# Mutating a minibinder against an MftR C-terminal domain-containing protein

The target is an MftR C-terminal domain-containing protein from Actinomycetes.

Target sequence: MQAALRILDAELTAMTAGLAASGDPDSAIAGYRRFGELIDATPSLRAYQSDTMDRFVTVAAELLAERVGLSPGDPEPQIAAAALLGLWRVQFQSLRRHLATTSDPAKLHNEVTTDVRRAARLIENGLTSSWPS

Starting binder: GFRRFARRFEDFDPEDIKDPDEFIRALREAEEKFREAIEEEGISDEEAIAVLLLRLSLINGDMYEWFLRNR

The predicted pose of the binder on its target:
Amino acid sequence: MQAALRILDAELTAMTAGLAASGDPDSAIAGYRRFGELIDATPSLRAYQSDTMDRFVTVAAELLAERVGLSPGDPEPQIAAAALLGLWRVQFQSLRRHLATTSDPAKLHNEVTTDVRRAARLIENGLTSSWPS
Amino acid sequence: GFRRFARRFEDFDPEDIKDPDEFIRALREAEEKFREAIEEEGISDEEAIAVLLLRLSLINGDMYEWFLRNR
């Protein structure tokens, strides 16, 4: 969990720092918002994103199942893999949502971080209770 | 560390590709090499998941740079 959260925070920090350093932060924010709209409107990009997530979840499920002596098809590695990689999706969707309501990069960073940490607490509580160790 | 590992399989510049299907094909080729490398590295499960998350972020960045080129 900790390495995953560190990576997500580092990527969010890099993105928001880029917005803050822009000569025109409002234009940069608007551009990123339009990027989200393009993805929504482009079936091939949406299909690519979904396929890539599914493939990465499969890799994660195989790794987790091997560690605990389960089959990759078992529900425990399946849900754990989907949930942990789902943190990226939580961060991406949170970023798009908050970009609609703020132009302050520091506030944006805080709001997205709060959403991701809420999701991470749910995952950690569920996995800790259910995961053999 | 992880950022350099996650990026070492890209041999194209997103800004040079206009065709969305060609761009997606280039990304898929890089992903296959990345997937093979992560299976071979013997890294811990937590570190592997972090690298997968980083790769998702880098792919999204490549898509954004491609979008800026093709507005």
């Amino acid at each position: 969990m900790q390495a995953a959260l560190r990576i997500l925070d580092a990527e969010l920090t890099a993105m928001t720092a880029g917005l803050a350093a822009s000569g025109d932060p409002d234009s940069a924010i608007a551009g990123y918002r339009r990027f989200g709209e393009l993805i929504d409107a482009t079936p091939s990009l949406r299909a690519y994103q979904s396929d890539t997530m599914d493939r990465f979840v499969t890799v994660a499920a195989e790794l987790l199942a091997e560690r605990v002596g389960l089959s990759p098809g078992d529900p425990e590695p399946q849900i754990a893999a989907a949930a942990l990689l789902g943190l990226w999706r939580v961060q991406f969707q949170s970023l798009r949502r908050h970009l609609a309501t703020t132009s302050d990069p520091a506030k944006l960073h805080n709001e997205v971080t709060t959403d991701v940490r809420r999701a991470a607490r749910l995952i950690e509580n569920g996995l800790t209770s259910s995961w053999p160790s | 560390g992880f950022r350099r590992f996650a990026r070492r399989f890209e041999d194209f510049d997103p800004e040079d590709i206009k065709d969305p299907d060609e761009f997606i094909r280039a990304l898929r080729e890089a992903e296959e090499k990345f997937r093979e490398a992560i299976e071979e590295e013997g890294i811990s499960d937590e570190e592997a998941i972090a690298v997968l998350l980083l790769r998702l972020s880098l792919i999204n960045g490549d898509m954004y740079e491609w979008f800026l080129r093709n507005r």

All structures and binding effects here are computed, and only experiments could confirm them.

## Round 1: A50F

The binder's Ala50, in helix 3, rests against target Ala3. Would you expect A50F to loosen the modelled hold on the target?

Prediction: Yes, it loosens, and no reliable bound arrangement emerges. A phenyl ring probably cannot fit where a methyl group meets the target's helix. Ala50 stays.

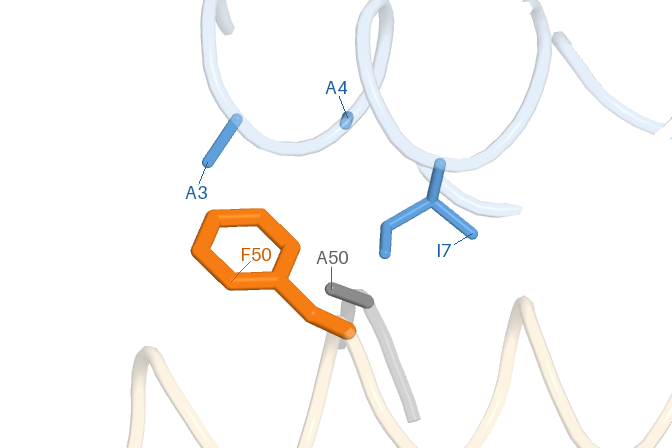
A50F near target Ala3, Ala4 and Ile7, with the old side chain gray, the new one orange and target residues blue. Here and below, any dashes link polar atoms that lie close in one sampled model; a bond that most other predictions lack is treated as absent in the text.

## Round 2: E39K

Glu39, in binder helix 2, lies near the similarly charged target Glu62. What's the predicted binding outcome of E39K?

Prediction: An improvement. Lys39 forms a salt bridge with Glu62 and lies against target Val59, so attraction likely replaces repulsion. This variant becomes the parent sequence.

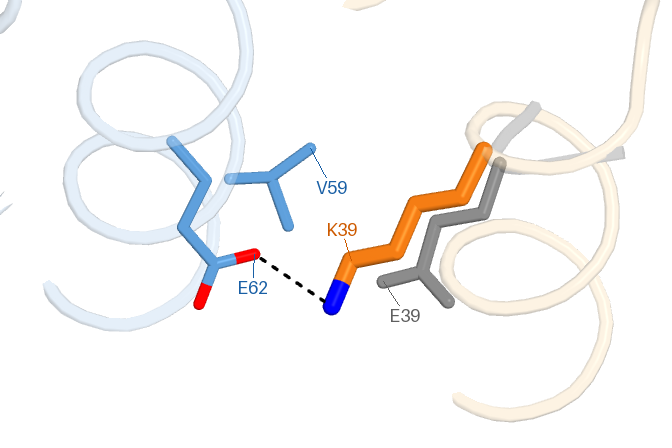
E39K with target Val59 and Glu62.

## Round 3: L56I

The binder's Leu56, in helix 3, nestles among target Met53, Phe56 and Trp88. Does L56I leave computed affinity intact?

Prediction: No, affinity drops. Ile56 reaches the same residues, so the contacts offer little explanation. Branching nearer the backbone may suit this hydrophobic pocket less well. Leu56 stays.

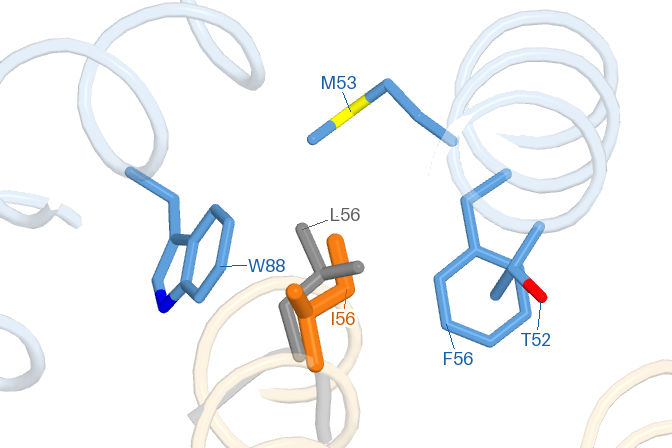
L56I with target Thr52, Met53, Phe56 and Trp88.

## Round 4: L52I

A helical turn earlier, the binder's Leu52 touches target Phe56 and Ala60. How's modelled binding affected by L52I?

Prediction: It isn't, really. Ile52 keeps both partners and adds target Leu85, suggesting that this greasy patch accepts either shape. The parent sequence keeps Leu52.

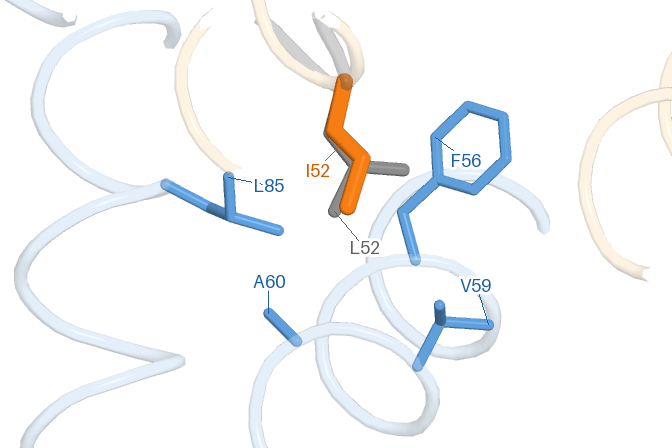
L52I with target Phe56, Val59, Ala60 and Leu85.

## Round 5: D45E + E46I + Y64T

In binder helix 3, Asp45 touches target Leu63 and Arg67, Glu46 hydrogen-bonds to the backbone of target Met1 and Ala3, and Tyr64 leans on target Tyr32 and Phe35. Would D45E + E46I + Y64T strengthen the predicted grip?

Prediction: No, it weakens the grip. Glu45 gains a salt bridge with Arg67 and Thr64 keeps the aromatic neighbors, but Ile46 only grazes Ala3. Lost hydrogen bonds or the missing ring could be responsible, though the effects cannot be separated. None is kept.

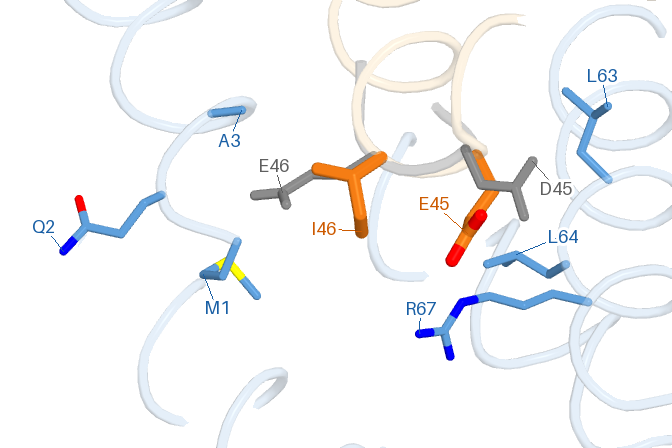
D45E + E46I with target Met1, Gln2, Ala3, Leu63 and Arg67.

## Round 6: Y64F

The binder's Tyr64 sets its ring against target Tyr32 and Phe35. Does the Y64F variant, lacking the hydroxyl, lose computed affinity?

Prediction: No, affinity is preserved. Phe64 holds both contacts and also meets target Gly31, so the hydroxyl appears dispensable. The parent sequence is unchanged.

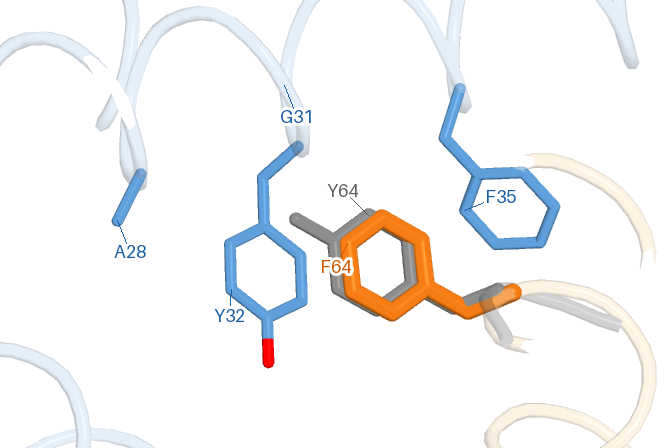
Y64F with target Ala28, Gly31, Tyr32 and Phe35.

## Round 7: L52F

The binder's Leu52 sits against target Phe56 and Ala60. Would you expect L52F to loosen the modelled hold?

Prediction: No, the hold is essentially unchanged. Phe52 additionally reaches target Val59 and Leu85, while binder Lys39 loses its salt bridge. The site seems to accommodate varied hydrophobic side chains without rewarding bulk. Leu52 stays.

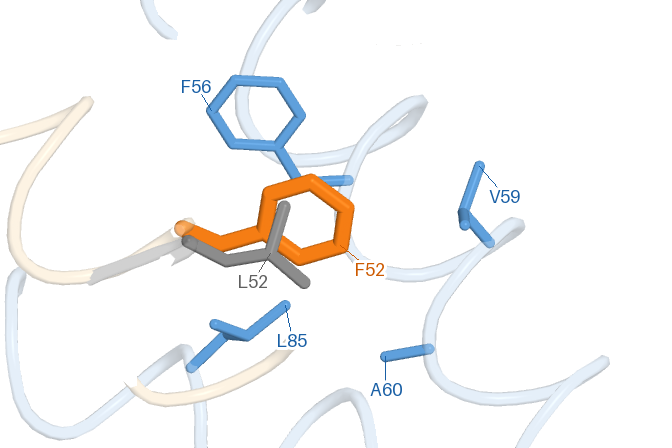
L52F with target Phe56, Val59, Ala60 and Leu85.

## Round 8: E31L + L52I + R55Y

The binder's Glu31 in helix 2, and its Leu52 and Arg55 in helix 3, all touch target Phe56. What's the predicted binding outcome of E31L + L52I + R55Y?

Prediction: A large reduction, leaving no dependable model of the complex. L52I was tolerated alone, so suspicion falls on replacing the charged residues with hydrophobic ones, or on the combination. All are discarded.

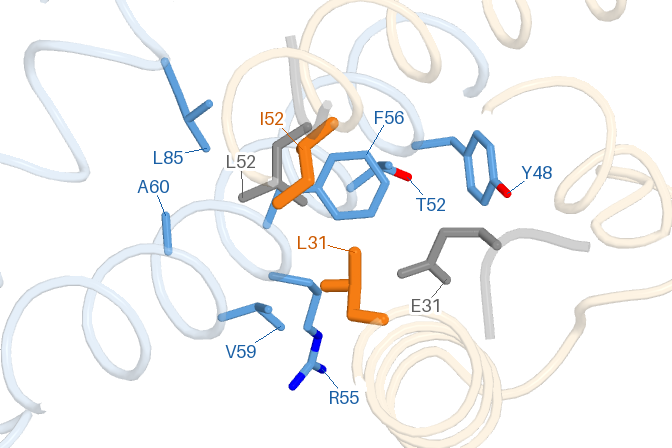
E31L + L52I with target residues including Arg55, Phe56 and Ala60.

## Round 9: F34Y + L56F + F67V

The binder's Phe34 touches target Phe56, its Leu56 sits among target Met53, Phe56 and Trp88, and its Phe67 covers target Arg34, Phe35 and Leu38. Does F34Y + L56F + F67V leave computed affinity intact?

Prediction: No, affinity drops sharply, and the binder finds no convincing placement. A buried hydroxyl at 34, crowding at 56 or lost coverage at 67 might each contribute. The parent sequence stands.

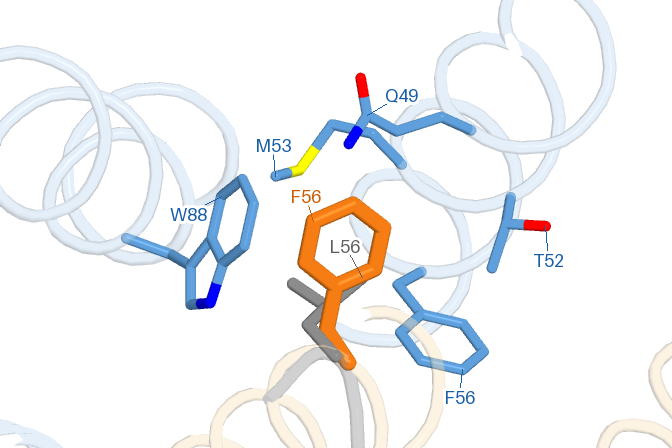
L56F with target Gln49, Thr52, Met53, Phe56 and Trp88.

## Round 10: E32D

Glu32, in binder helix 2, forms a salt bridge with target Arg55. How's modelled binding affected by E32D?

Prediction: Hardly at all. Asp32 makes the same bridge, so the shorter acid apparently has enough reach. Glu32 stays.

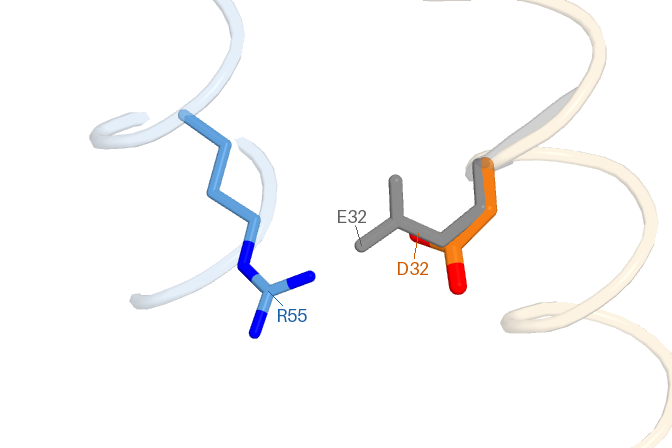
E32D with target Arg55.

## Round 11: F67W

Late in helix 3, the binder's Phe67 lies over target Arg34, Phe35 and Leu38. Would F67W strengthen the predicted grip?

Prediction: No, binding stays roughly where it was. Trp67 touches the same residues, suggesting that phenylalanine already covers the useful surface. Phe67 stays.

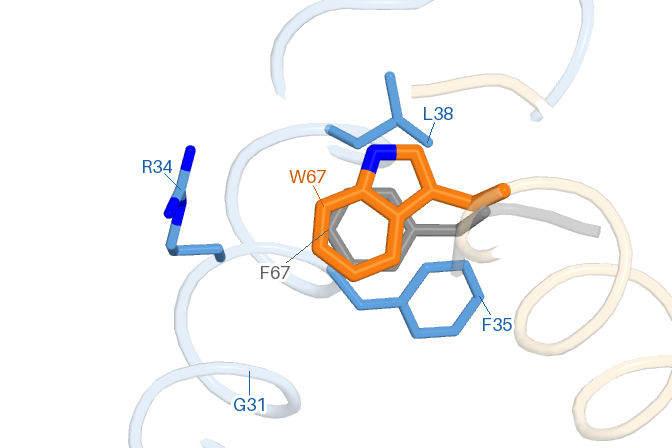
F67W with target Gly31, Arg34, Phe35 and Leu38.

## Round 12: R3V

Arg3, in binder helix 1, pairs with the charge of target Glu11. Does the R3V variant lose computed affinity?

Prediction: No, affinity is preserved, although Val3 makes no lasting contact with the target. The bridge may contribute little because water competes for its charges. The parent sequence keeps Arg3.

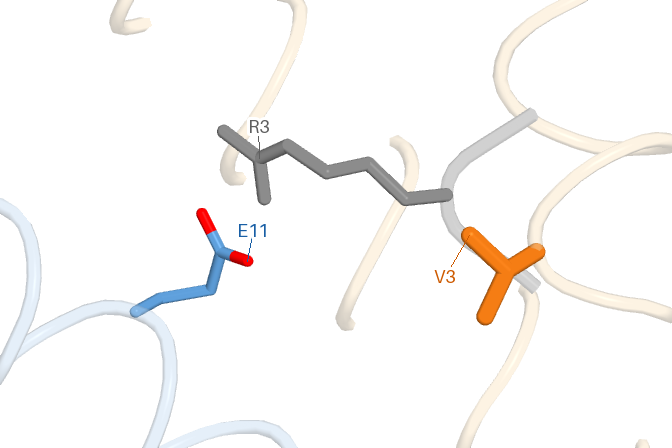
R3V with target Glu11.

## Round 13: S57G

The binder's Ser57, midway along helix 3, touches target Glu11 and hydrogen-bonds to target Trp88. Would you expect S57G to loosen the modelled hold?

Prediction: Yes, it loosens greatly, and no trustworthy complex results. Glycine removes the hydrogen-bonding hydroxyl and tends to destabilize helices, and either could explain the loss. Ser57 stays.

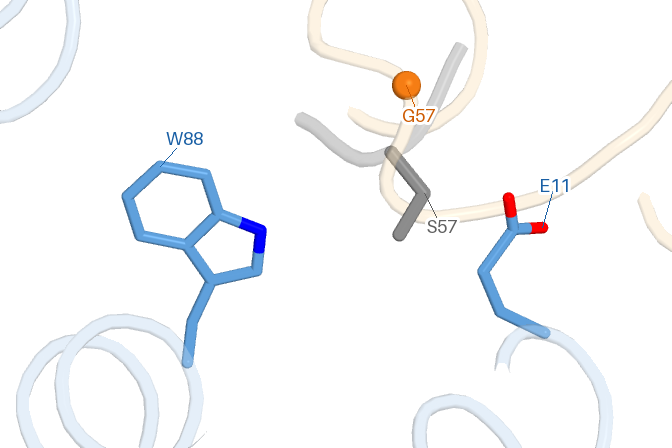
S57G with target Glu11 and Trp88.

## Round 14: R55K

The binder's Arg55, in helix 3, rests on target Phe56. What's the predicted binding outcome of R55K?

Prediction: A large improvement. Lys55 still touches Phe56, while binder Glu31 gains a salt bridge with the target's own Arg55 and binder Arg28 loses one with target Asp51. Lysine's smaller charged tip may let its neighbors settle better, though the contacts hardly explain so big a gain. This becomes the parent sequence.

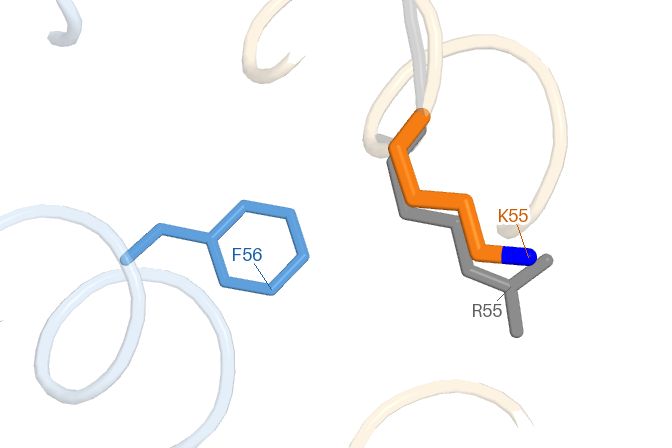
R55K with target Phe56.

## Round 15: L53I

The binder's Leu53, in helix 3, fits among target Ala4, Leu8, Leu85 and Trp88. Does L53I leave computed affinity intact?

Prediction: Yes, affinity is intact. Ile53 keeps every partner, so this pocket seems less particular about branching than the one around binder Leu56. Leu53 stays.

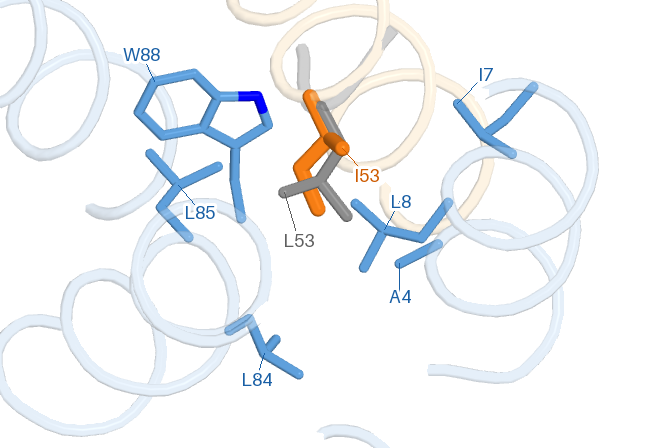
L53I with target Ala4, Leu8, Leu85 and Trp88.

## Round 16: E41A + Y64F + R71S

The binder's Glu41, in helix 2, has no stable target contact. Its Tyr64 now touches target Gly31, Tyr32 and Phe35, and its terminal Arg71 lies near the likewise positive target Arg34. How's modelled binding affected by E41A + Y64F + R71S?

Prediction: Positively. Phe64 keeps the same partners, while neither Ala41 nor Ser71 steadily touches the target. Y64F alone made little difference earlier, so relief of repulsion at 71 is plausible, but an effect of Ala41 or the combination remains possible. All three enter the parent sequence.

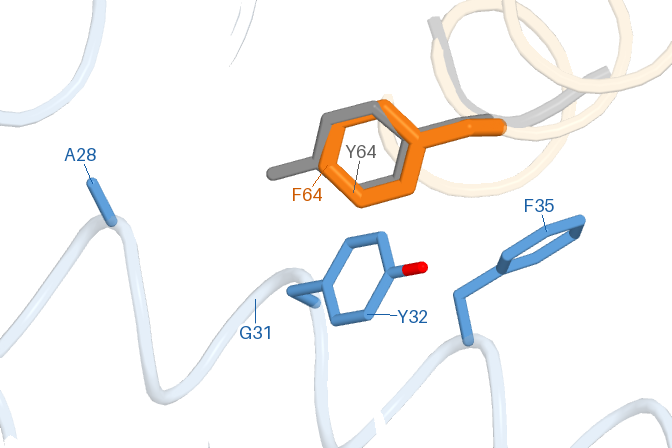
Y64F with target Ala28, Gly31, Tyr32 and Phe35.

## Round 17: K55E

The binder's Lys55 lies against target Phe56. Would K55E strengthen the predicted grip?

Prediction: No, it weakens the grip severely. Glu55 still touches Phe56, but binder Asn60 loses a hydrogen bond to target Gln49. The reversed charge may disturb nearby residues such as binder Glu31, although the contacts leave the cause uncertain. Lys55 stays.

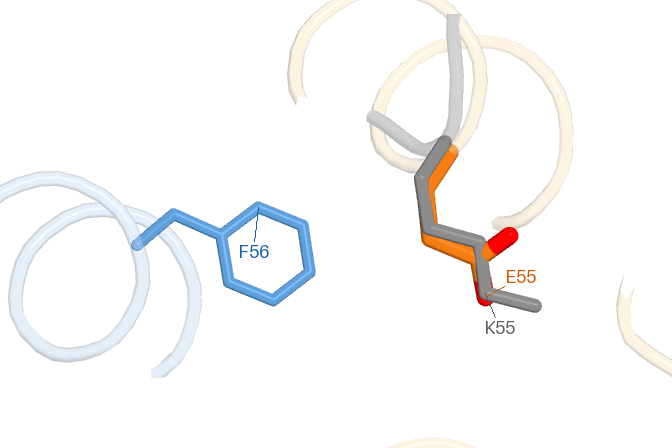
K55E with target Phe56.

## Round 18: E46D

The binder's Glu46, early in helix 3, now hydrogen-bonds to the backbone of target Gln2 and Ala3. Does the E46D variant lose computed affinity?

Prediction: No, affinity is preserved. Asp46 merely brushes target Met1 and Ala3, so those hydrogen bonds appear optional, at least while an acid remains here. That makes their loss a less convincing explanation for round 5. Glu46 stays.

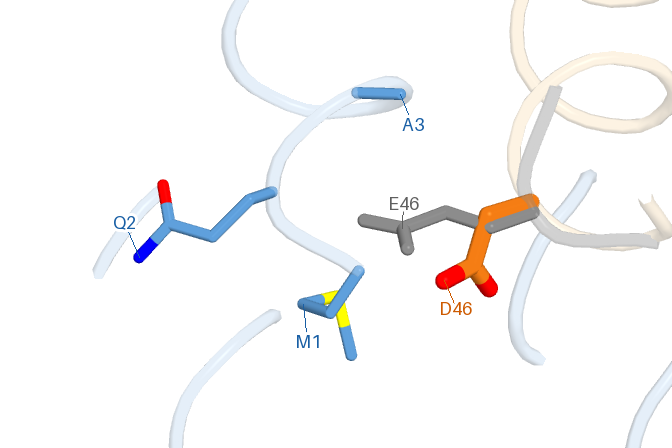
E46D with target Met1, Gln2 and Ala3.

## The resulting design

The best design comes from round 16 and carries E39K + E41A + R55K + Y64F + R71S. Its interface is modelled with confidence, and it is predicted to bind far better than the starting binder.

Final binder: GFRRFARRFEDFDPEDIKDPDEFIRALREAEEKFREAIKEAGISDEEAIAVLLLKLSLINGDMFEWFLRNS

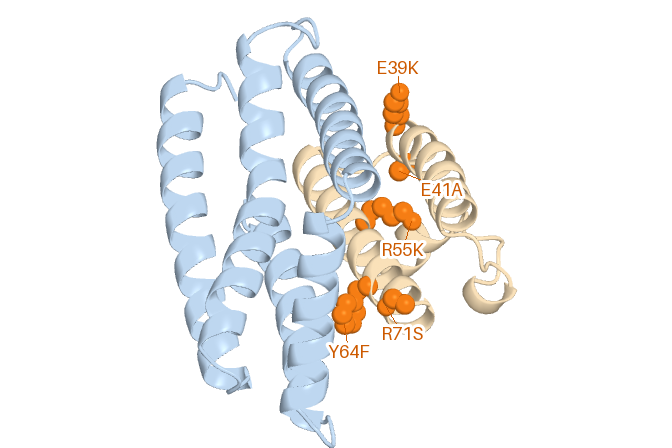
The whole final complex, with the target pale blue, the binder pale orange and side chains that differ from the start as orange spheres.

## What does this target want from a binder?

The predictions favor a largely hydrophobic face on binder helix 3. Leu52, Leu53 and Leu56 cover the target surface around Phe56, Leu85 and Trp88. Position 52 accepts isoleucine or phenylalanine and 53 accepts isoleucine, but 56 does best with leucine. Position 50 appears to need a small side chain, and Ser57 is worth keeping for its hydrogen bond to target Trp88. Aromatic rings at binder positions 64 and 67 suit the patch around target Phe35.

Around that core, the models favor lysine at binder position 39, facing target Glu62, and lysine at 55, beside target Phe56, with binder Glu31 free to pair with target Arg55. An uncharged binder terminus near target Arg34 may also help. Binder positions 3, 32 and 46 tolerate valine, aspartate and aspartate, respectively.

The predictions argue against bulk at binder position 50, isoleucine at 56, glycine at 57 and an acid at 39 or 55. Enlarging the hydrophobic side chain at 52 or 67 brings no computed gain.